# Nanobody design against a SnoaL-like protein

The target is a SnoaL-like domain-containing protein from Actinomycetes, possibly one domain of a longer chain. Its site spans a helix near the N-terminus, a second helical segment and the strand that follows it.

Target sequence: MTIKQLTLHAFQEFANGNLEPLRPLLHENFVEHNPNNPSGRDAFIESIAQAPVAAAELTLHRVIADDTHVVVHYLMTTPGTTQSVVDIWRFENHQIVEHWDVVQQL

Starting nanobody: QVQLVESGGGLVQAGGSLRLSCAASRSILDYLIMGWYRQAPGKQRELVADISEDGRTNYADSVKGRFTIARDNAKNTAYLQMNSLKPEDTAVYYCNAALSESGRLSLWGQGTQVTVSS

Structure prediction before any mutation:
Amino acid sequence: MTIKQLTLHAFQEFANGNLEPLRPLLHENFVEHNPNNPSGRDAFIESIAQAPVAAAELTLHRVIADDTHVVVHYLMTTPGTTQSVVDIWRFENHQIVEHWDVVQQL
Amino acid sequence: QVQLVESGGGLVQAGGSLRLSCAASRSILDYLIMGWYRQAPGKQRELVADISEDGRTNYADSVKGRFTIARDNAKNTAYLQMNSLKPEDTAVYYCNAALSESGRLSLWGQGTQVTVSS
């Protein structure tokens, strides 16, 4: 599977409330660049399980990938709030080693 | 690229027919449910019809017996045959694909205008 395929599968399972596919996908020493999220695989998973994105309506716009990065652009809708979100995932050896995001309040 | 491309909208007289098509890009994604929603000016978006991968269908009460949804899984394409059109069917019609069983992850088309004149 390509890194684009791995990311989309994890995204689909996450939308079903299943974070377990994300666990082997994240490198143990995964680095998070958003200061509001922890680095480290297990800490990151615990954090996003409690974040608004875990229960939001997600409208997929585009997924763009090269050999090392996958970019997922989507709308995140919660009661009273819609945000445009870009997640950037960097891969090494079919595992995510870094993440950035950009969020625009709509 | 991941997208839904709609076609088949337009202007038609009451009693007429239109056929909408929605082509999902060939991708690694499973399109679990494909369907059509519509939104008239000043109204909430409402489900018109949907169809699962295995062919199970749902219809809004207002369109039962007049509209038929079908799906070609090999082409990742859904079709909405709209017969006996009424002025009340005037709306922007949006294709939607559910990408999760929960329904929380979805993909929307750009919308196509259907106008039914009296």
């Amino acid at each position: 599977m390509t890194i684009k395929q791995l990311t989309l599968h994890a995204f689909q399972e996450f939308a079903n409330g299943n974070l377990e596919p994300l666990r082997p996908l994240l490198h143990e020493n995964f680095v998070e660049h958003n200061p509001n999220n922890p680095s480290g695989r297990d800490a990151f998973i615990e954090s996003i399980a409690q974040a608004p994105v875990a229960a939001a309506e997600l409208t997929l716009h585009r997924v763009i990938a090269d050999d090392t990065h996958v970019v997922v652009h989507y709308l995140m809708t919660t009661p009273g709030t819609t945000q445009s979100v870009v997640d950037i995932w960097r891969f090494e050896n079919h595992q995510i080693v870094e993440h950035w995001d950009v969020v625009q309040q709509l | 690229q991941v997208q839904l491309v709609e076609s088949g909208g337009g202007l038609v007289q009451a009693g007429g027919s239109l056929r909408l098509s929605c082509a999902a890009s060939r991708s690694i994604l499973d399109y679990l449910i494909m369907g059509w929603y519509r939104q008239a000016p000043g109204k909430q978006r409402e489900l018109v019809a949907d169809i699962s991968e295995d062919g199970r269908t749902n219809y809004a009460d207002s369109v039962k017996g007049r509209f038929t949804i079908a799906r070609d899984n090999a082409k990742n394409t859904a079709y909405l045959q709209m017969n006996s059109l009424k002025p009340e069917d005037t709306a922007v019609y949006y294709c939607n694909a559910a990408l999760s069983e929960s329904g929380r992850l979805s993909l929307w088309g750009q919308g196509t205008q259907v106008t039914v004149s009296s």

Numbering is sequential along each chain and follows no antibody scheme. Every structure here is modelled, so each effect on binding is a prediction rather than a measurement.

Initially, the nanobody's CDR1 lies against target Gln5, Leu8 and Gln12. CDR3 reaches target Ala15 and Asn16, then pairs backbone to backbone with the strand at Leu58 and Leu60. All replacements are in the nanobody, each set made on the incumbent, the best design so far.

## 1. D30P + E101D + G103L + L105I

Asp30 grazes target Gln12, and Gly103 grazes Glu57. In CDR3, Glu101's backbone bonds to target Asn16, while Leu105 nestles among Phe11, Gln12, Ala15 and Leu58. The modelled interface deteriorates sharply, leaving no reliable placement. Proline and the loss of glycine could both restrict the loops, but no replacement is isolated.

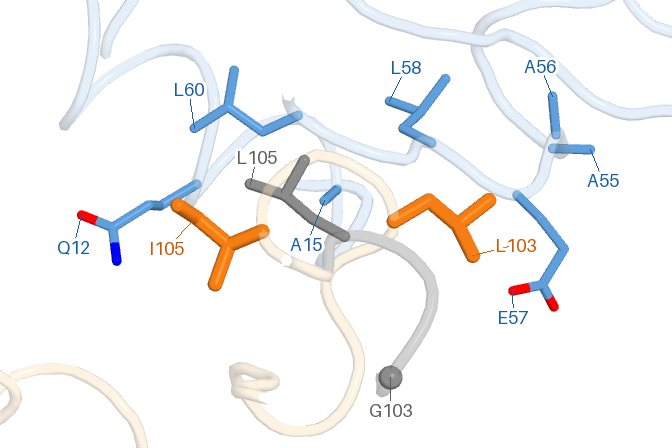
L105I and G103L laid onto the incumbent's pose near target Ala15, Glu57 and Leu58, with old side chains gray, new ones orange and target residues blue. Throughout, dashed lines are the polar contacts of just the one model drawn; the text goes by what most predictions agree on, which may be fewer bonds.

## 2. S106T

Ser106 in CDR3 forms backbone hydrogen bonds with target Leu58 and Leu60. The modelled interface is essentially unchanged, and the starting design stays. Threonine makes the same bonds, as expected for a pairing that runs through the main chain.

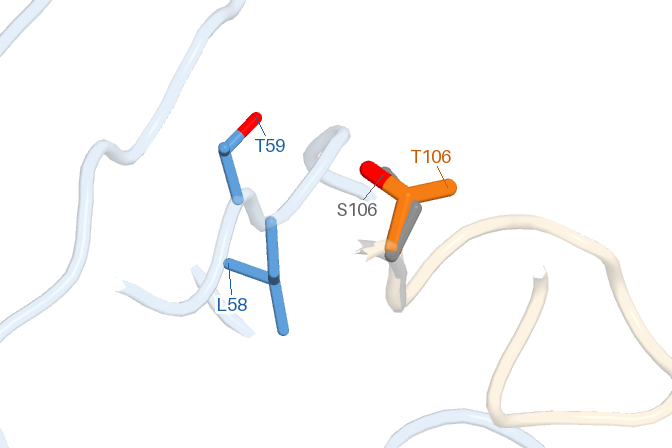
S106T beside target Leu58 and Thr59.

## 3. I28D + L32I + D54G + S106T

Ile28 rests against target Gln5 and Leu8, and Ser106 pairs with the strand. Leu32 in CDR1 and Asp54 in CDR2 have no lasting target contact. The modelled interface improves, and this design becomes the incumbent, carrying all four replacements forward.

Asp28 hydrogen-bonds to target Gln5, Thr106 keeps the pairing, and Ile32 and Gly54 remain out of contact. Nanobody Arg26 now covers target Leu8, though close to the like-charged Lys4, and framework Val2 meets target Leu60 as nanobody Leu99 leaves it. This rearrangement may help, but no single replacement can take credit.

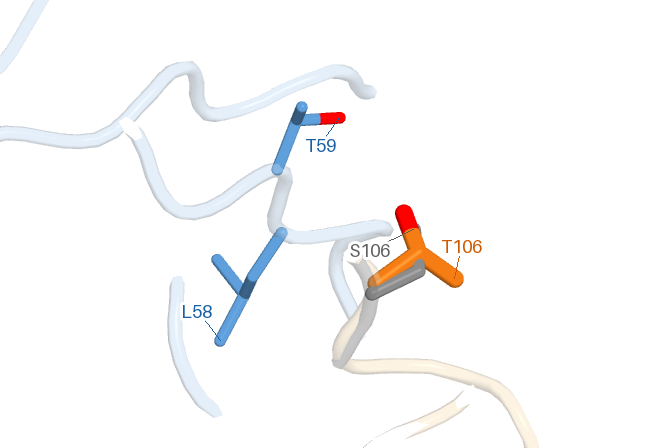
S106T with target Leu58 and Thr59.

## 4. L29P + L99Y + S102L + T106S

Leu29 touches target Leu8, and Leu99's backbone bonds to Gln12. Ser102 bonds to target Ala15 and Asn16, and Thr106 pairs with the strand. A large deterioration follows, and the model cannot settle on a complex. Serine has already served at 106, so the other replacements are likelier causes.

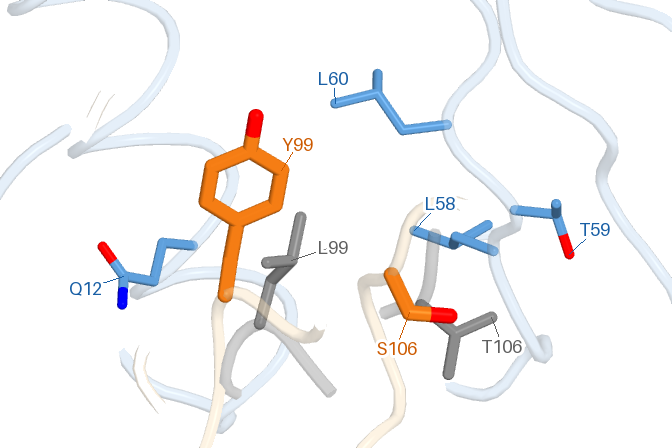
T106S and L99Y near target Gln12, Leu58 and Leu60.

## 5. L29R

Leu29 in CDR1 makes a hydrophobic contact with target Leu8. With arginine, the modelled interface deteriorates severely and the placement becomes uncertain. A long, charged side chain probably suits this nonpolar spot poorly.

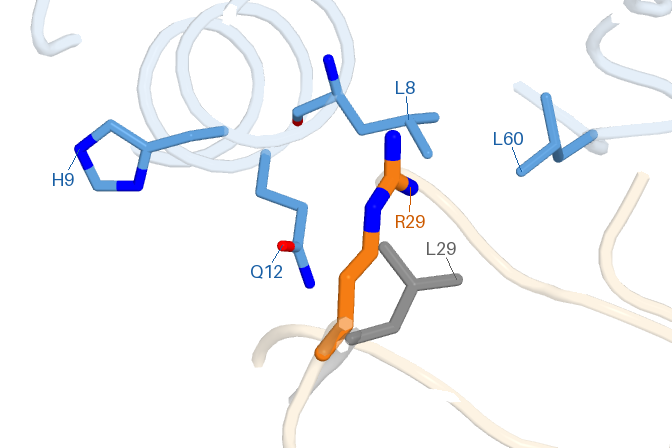
L29R laid onto the incumbent's pose near target Leu8, His9 and Gln12.

## 6. S100W + S102T + R104Y + T106F

Ser100 and Ser102 contact target Ala15, and Thr106 pairs with the strand. Arg104 hydrogen-bonds to the target backbone at Phe14, Ala15, Val53, Ala54 and Ala56, and pairs with Leu58. The modelled interface deteriorates greatly, with no dependable pose. The aromatic rings may crowd CDR3, and tyrosine is unlikely to reproduce arginine's bonds, but the effects cannot be separated.

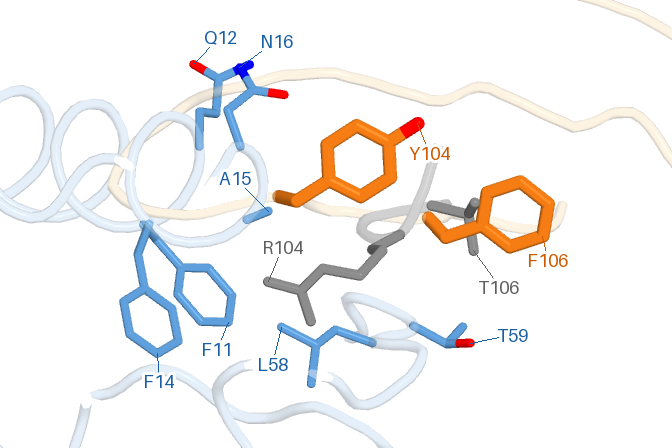
R104Y and T106F laid onto the incumbent's pose near target Phe14, Ala15 and Leu58.

## 7. L29E

Leu29 sits against target Leu8. Glutamate here makes the modelled interface deteriorate, though less than arginine does. Glu29 still reaches Leu8, but nanobody Arg26 leaves that residue, Arg104 loses its bond to target Val53, and Leu105 slips off target Ala15. Since either charge hurts, the position probably prefers a nonpolar side chain.

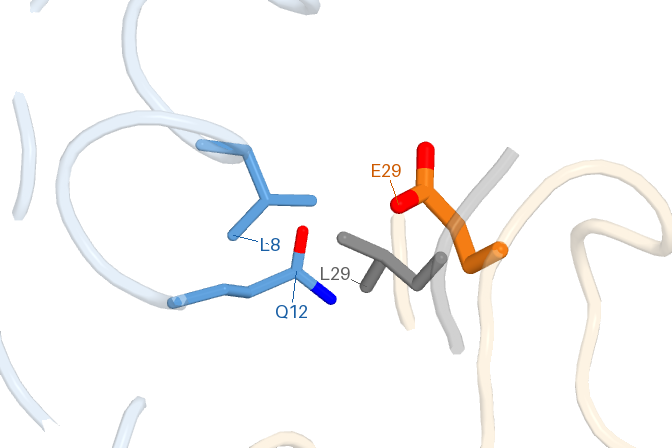
L29E beside target Leu8 and Gln12.

## 8. R26K + D28R + R104K + T106M

Arg26 covers target Leu8 and Asp28 bonds to Gln5, while Arg104 holds its backbone network and Thr106 pairs with the strand. The result is a large deterioration of the modelled interface.

Lys26 has no stable contact, and Arg28 touches target Gln5 without bonding. Met106 keeps the pairing, but Lys104 bonds only to target Ala54 and Leu58. Nanobody Val2 also loses its strand contacts, and Ser102 its bond to target Ala15. The thinner network at 104 plausibly contributes, since an amine cannot span the acceptors that a guanidinium can.

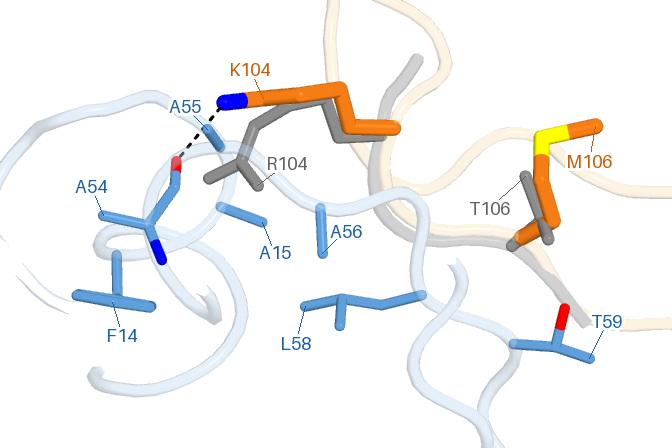
R104K and T106M near target Ala15, Ala54 and Leu58.

## 9. D30T + S100L + S102H + L105I

Asp30's backbone bonds to target Gln12. Ser100, Ser102 and Leu105 all meet target Ala15, with Leu105 also reaching Phe11, Gln12 and Leu58. The modelled interface deteriorates steeply, and no trustworthy pose emerges. Added bulk or altered shape around Ala15 could be responsible.

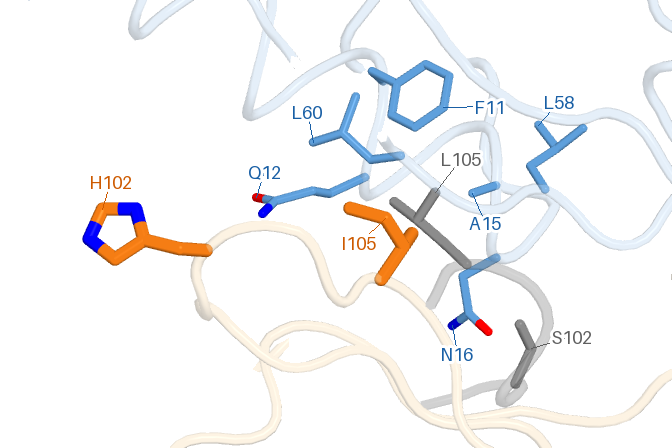
L105I and S102H near target Phe11, Ala15 and Asn16.

## 10. L105I

Leu105 fits between the target helix, at Phe11, Gln12 and Ala15, and the strand, at Leu58. This replacement alone causes a large deterioration in the modelled interface and leaves the pose unresolved. Isoleucine is similarly hydrophobic but branches nearer the backbone, so shape is the likely problem. It could by itself account for designs 1 and 9.

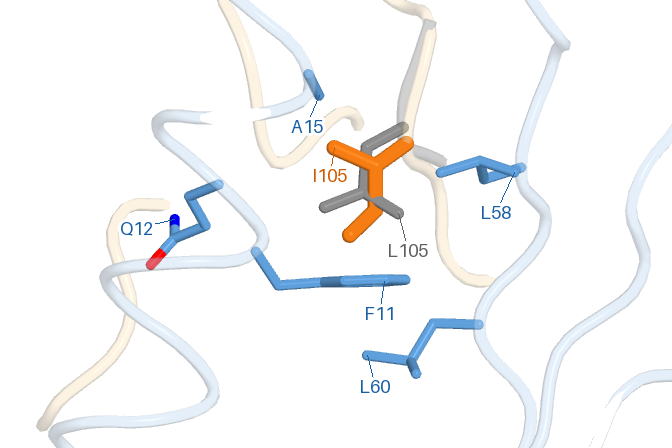
L105I among target Phe11, Gln12, Ala15 and Leu58.

## 11. L99I + S100Y + L105G + L107P

Leu99's backbone bonds to target Gln12, Ser100 touches Ala15, Leu105 bridges helix and strand, and Leu107 leans on target Leu60. The modelled interface deteriorates drastically, with no credible placement. Glycine removes the bridging side chain and proline may distort the neighbouring pairing, though neither is tested alone.

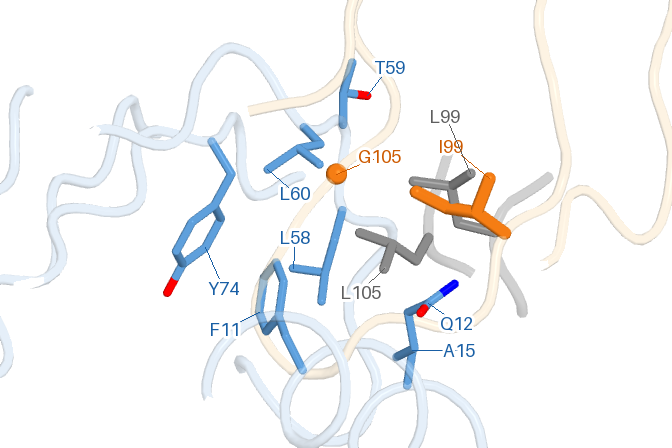
L105G and L99I laid onto the incumbent's pose near target Phe11, Gln12 and Leu60.

## 12. R104L

Arg104 bonds to the target backbone around Ala15 and Ala54, and rests against Ala15 and Ala55. Leucine brings a severe deterioration of the modelled interface and an undetermined pose. It offers nonpolar surface but no side-chain hydrogen bonds, suggesting that surface alone is insufficient here.

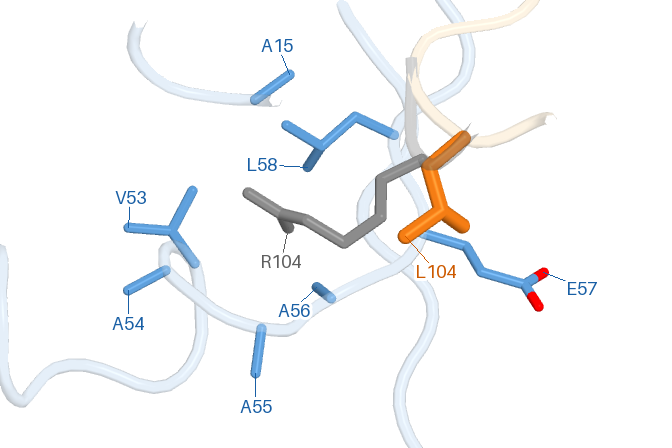
R104L laid onto the incumbent's pose near target Ala15, Val53, Ala54 and Ala56.

## 13. R26K + D28E + S102N + L107A

Arg26 touches target Leu8 near Lys4, and Asp28 bonds to Gln5. Ser102 bonds to target Ala15 and Asn16, while Leu107 covers Leu60. The modelled interface deteriorates.

Glu28 gains a salt bridge with target Lys4, Asn102 keeps serine's bonds, and nanobody Leu99 returns to target Leu60. However, Lys26 disengages and Ala107 only brushes Leu60. Nanobody Ser100 and Leu105 leave target Ala15, and Val2 leaves target Val63. The lost packing may outweigh the salt bridge.

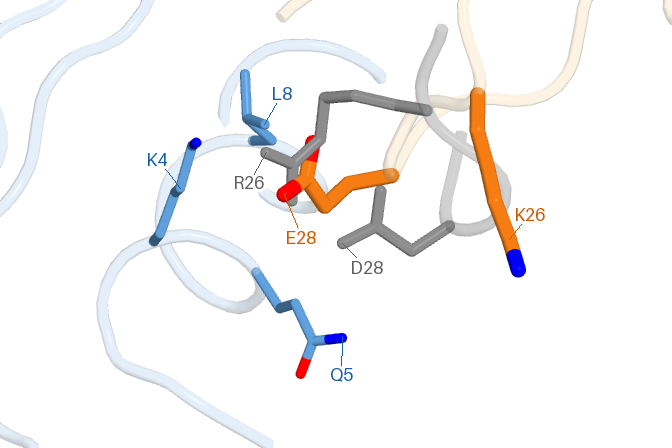
D28E and R26K beside target Lys4, Gln5 and Leu8.

## 14. R26N + D28Q + L29A + L105I

Arg26 and Leu29 share target Leu8, Asp28 bonds to Gln5, and Leu105 sits between helix and strand. The modelled interface deteriorates heavily, without a well-defined pose. L105I does this on its own, so little can be learned about the CDR1 replacements.

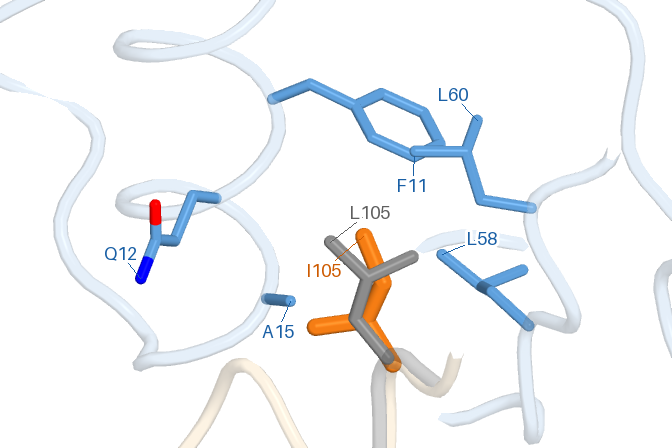
L105I near target Phe11, Ala15, Leu58 and Leu60.

## 15. R104Y

Arg104 links the target backbone near Ala15 to the segment from Val53 to Ala56. Again the deterioration in the modelled interface is large, and the placement unreliable. A rigid ring with one hydroxyl probably cannot substitute for guanidinium, which could suffice to explain design 6.

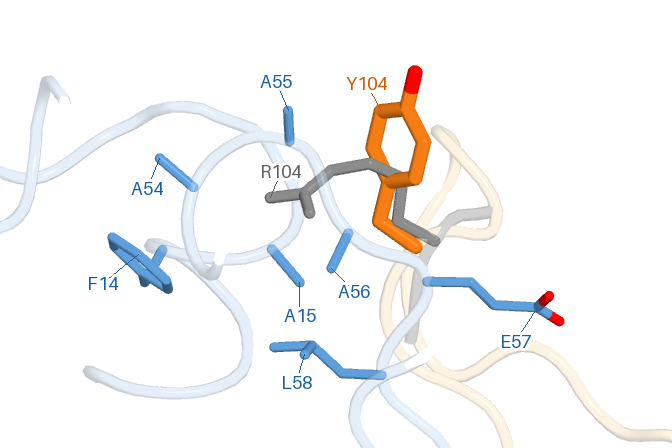
R104Y near target Phe14, Ala15, Ala54 and Ala56.

## 16. D28K

Asp28 touches and hydrogen-bonds to target Gln5. Despite the charge reversal, the modelled interface holds about level, and the incumbent stays. Lys28 touches Gln5 without the bond, while nanobody Arg26 loses both its contact with target Leu8 and its unfavorable proximity to Lys4. These changes may offset each other, and the Gln5 bond appears dispensable.

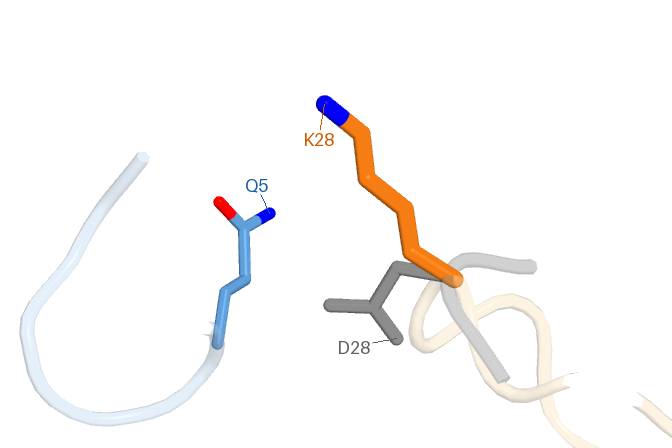
D28K beside target Gln5.

## 17. L29P + S102F + T106R + L107I

Leu29 meets target Leu8, and Ser102 bonds to Ala15 and Asn16. Thr106 and Leu107 lie along the target strand at Leu60. The modelled interface deteriorates sharply and no pose is convincing. As in design 4, proline at 29 accompanies a bulky hydrophobic residue at 102, and either may contribute.

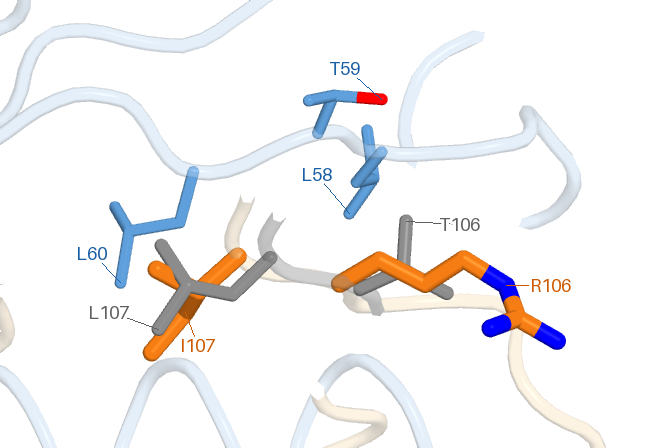
T106R and L107I along target Leu58, Thr59 and Leu60.

## 18. R104V

Arg104 reaches the target backbone at Phe14, Ala15, Val53, Ala54 and Ala56. With valine comes another large deterioration of the modelled interface, with no secure placement. Valine lacks both length and side-chain donors, and results across this position suggest that arginine's particular bonding geometry matters.

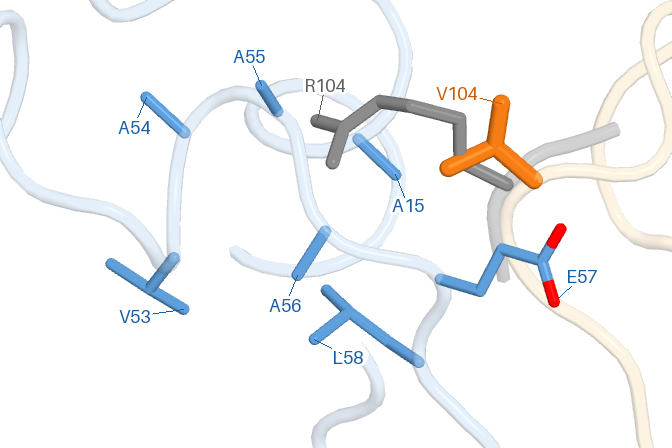
R104V laid onto the incumbent's pose near target Ala15, Val53 and Ala56.

## 19. S102T

Ser102 bonds to target Ala15's backbone and, through its own backbone, to Asn16. The modelled interface improves, making this design the incumbent. Thr102 keeps the Ala15 bond and rests against Asn16 instead of bonding to it, while nanobody Val2 gains contact with target Leu8. Threonine probably helps by retaining the hydroxyl while adding a little packing surface.

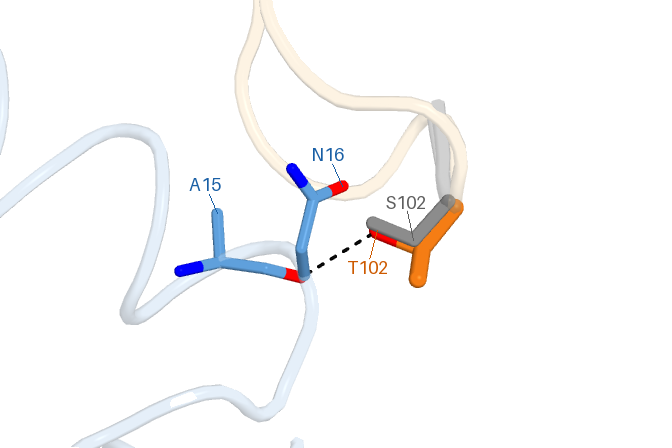
S102T beside target Ala15 and Asn16.

## The resulting design and what the target wants

The best design overall is design 19, carrying I28D + L32I + D54G + S102T + S106T. Its modelled interface is confidently predicted and greatly improved over the start.

Final nanobody: QVQLVESGGGLVQAGGSLRLSCAASRSDLDYIIMGWYRQAPGKQRELVADISEGGRTNYADSVKGRFTIARDNAKNTAYLQMNSLKPEDTAVYYCNAALSETGRLTLWGQGTQVTVSS

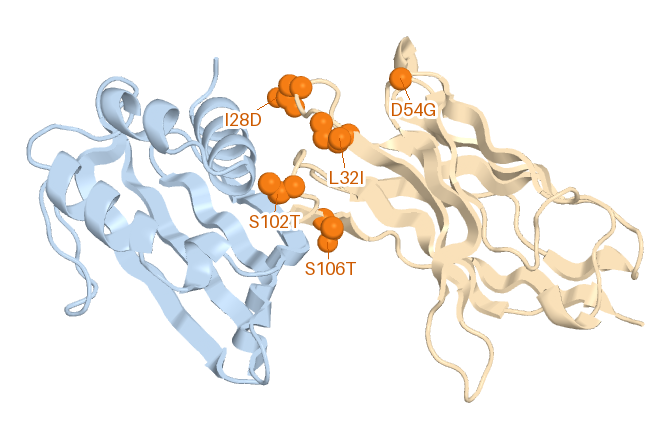
The whole final complex, with the target pale blue, the nanobody pale orange and side chains that differ from the start as orange spheres.

The predictions favor an interface carried by CDR3. Nanobody position 104 wants arginine, bonding to the target backbone around Ala15 and Ala54, and position 105 wants leucine between target Phe11, Ala15 and Leu58. At 102, a small hydroxyl-bearing side chain suits target Ala15 and Asn16, with threonine preferred to serine. Position 106 pairs with the target strand through its backbone and accepts either of those residues.

Around this core, the models favor nanobody Leu29 against target Leu8 and, on weaker evidence, Leu107 against target Leu60. Position 28 tolerates either charge, while the separate contributions of Ile32 and Gly54 remain unknown.

The predictions argue against charge at 29, isoleucine at 105, and leucine, valine or tyrosine at 104. Lysine at 104, loop prolines and bulky residues at 100 or 102 also warrant caution, although they appear only alongside other replacements.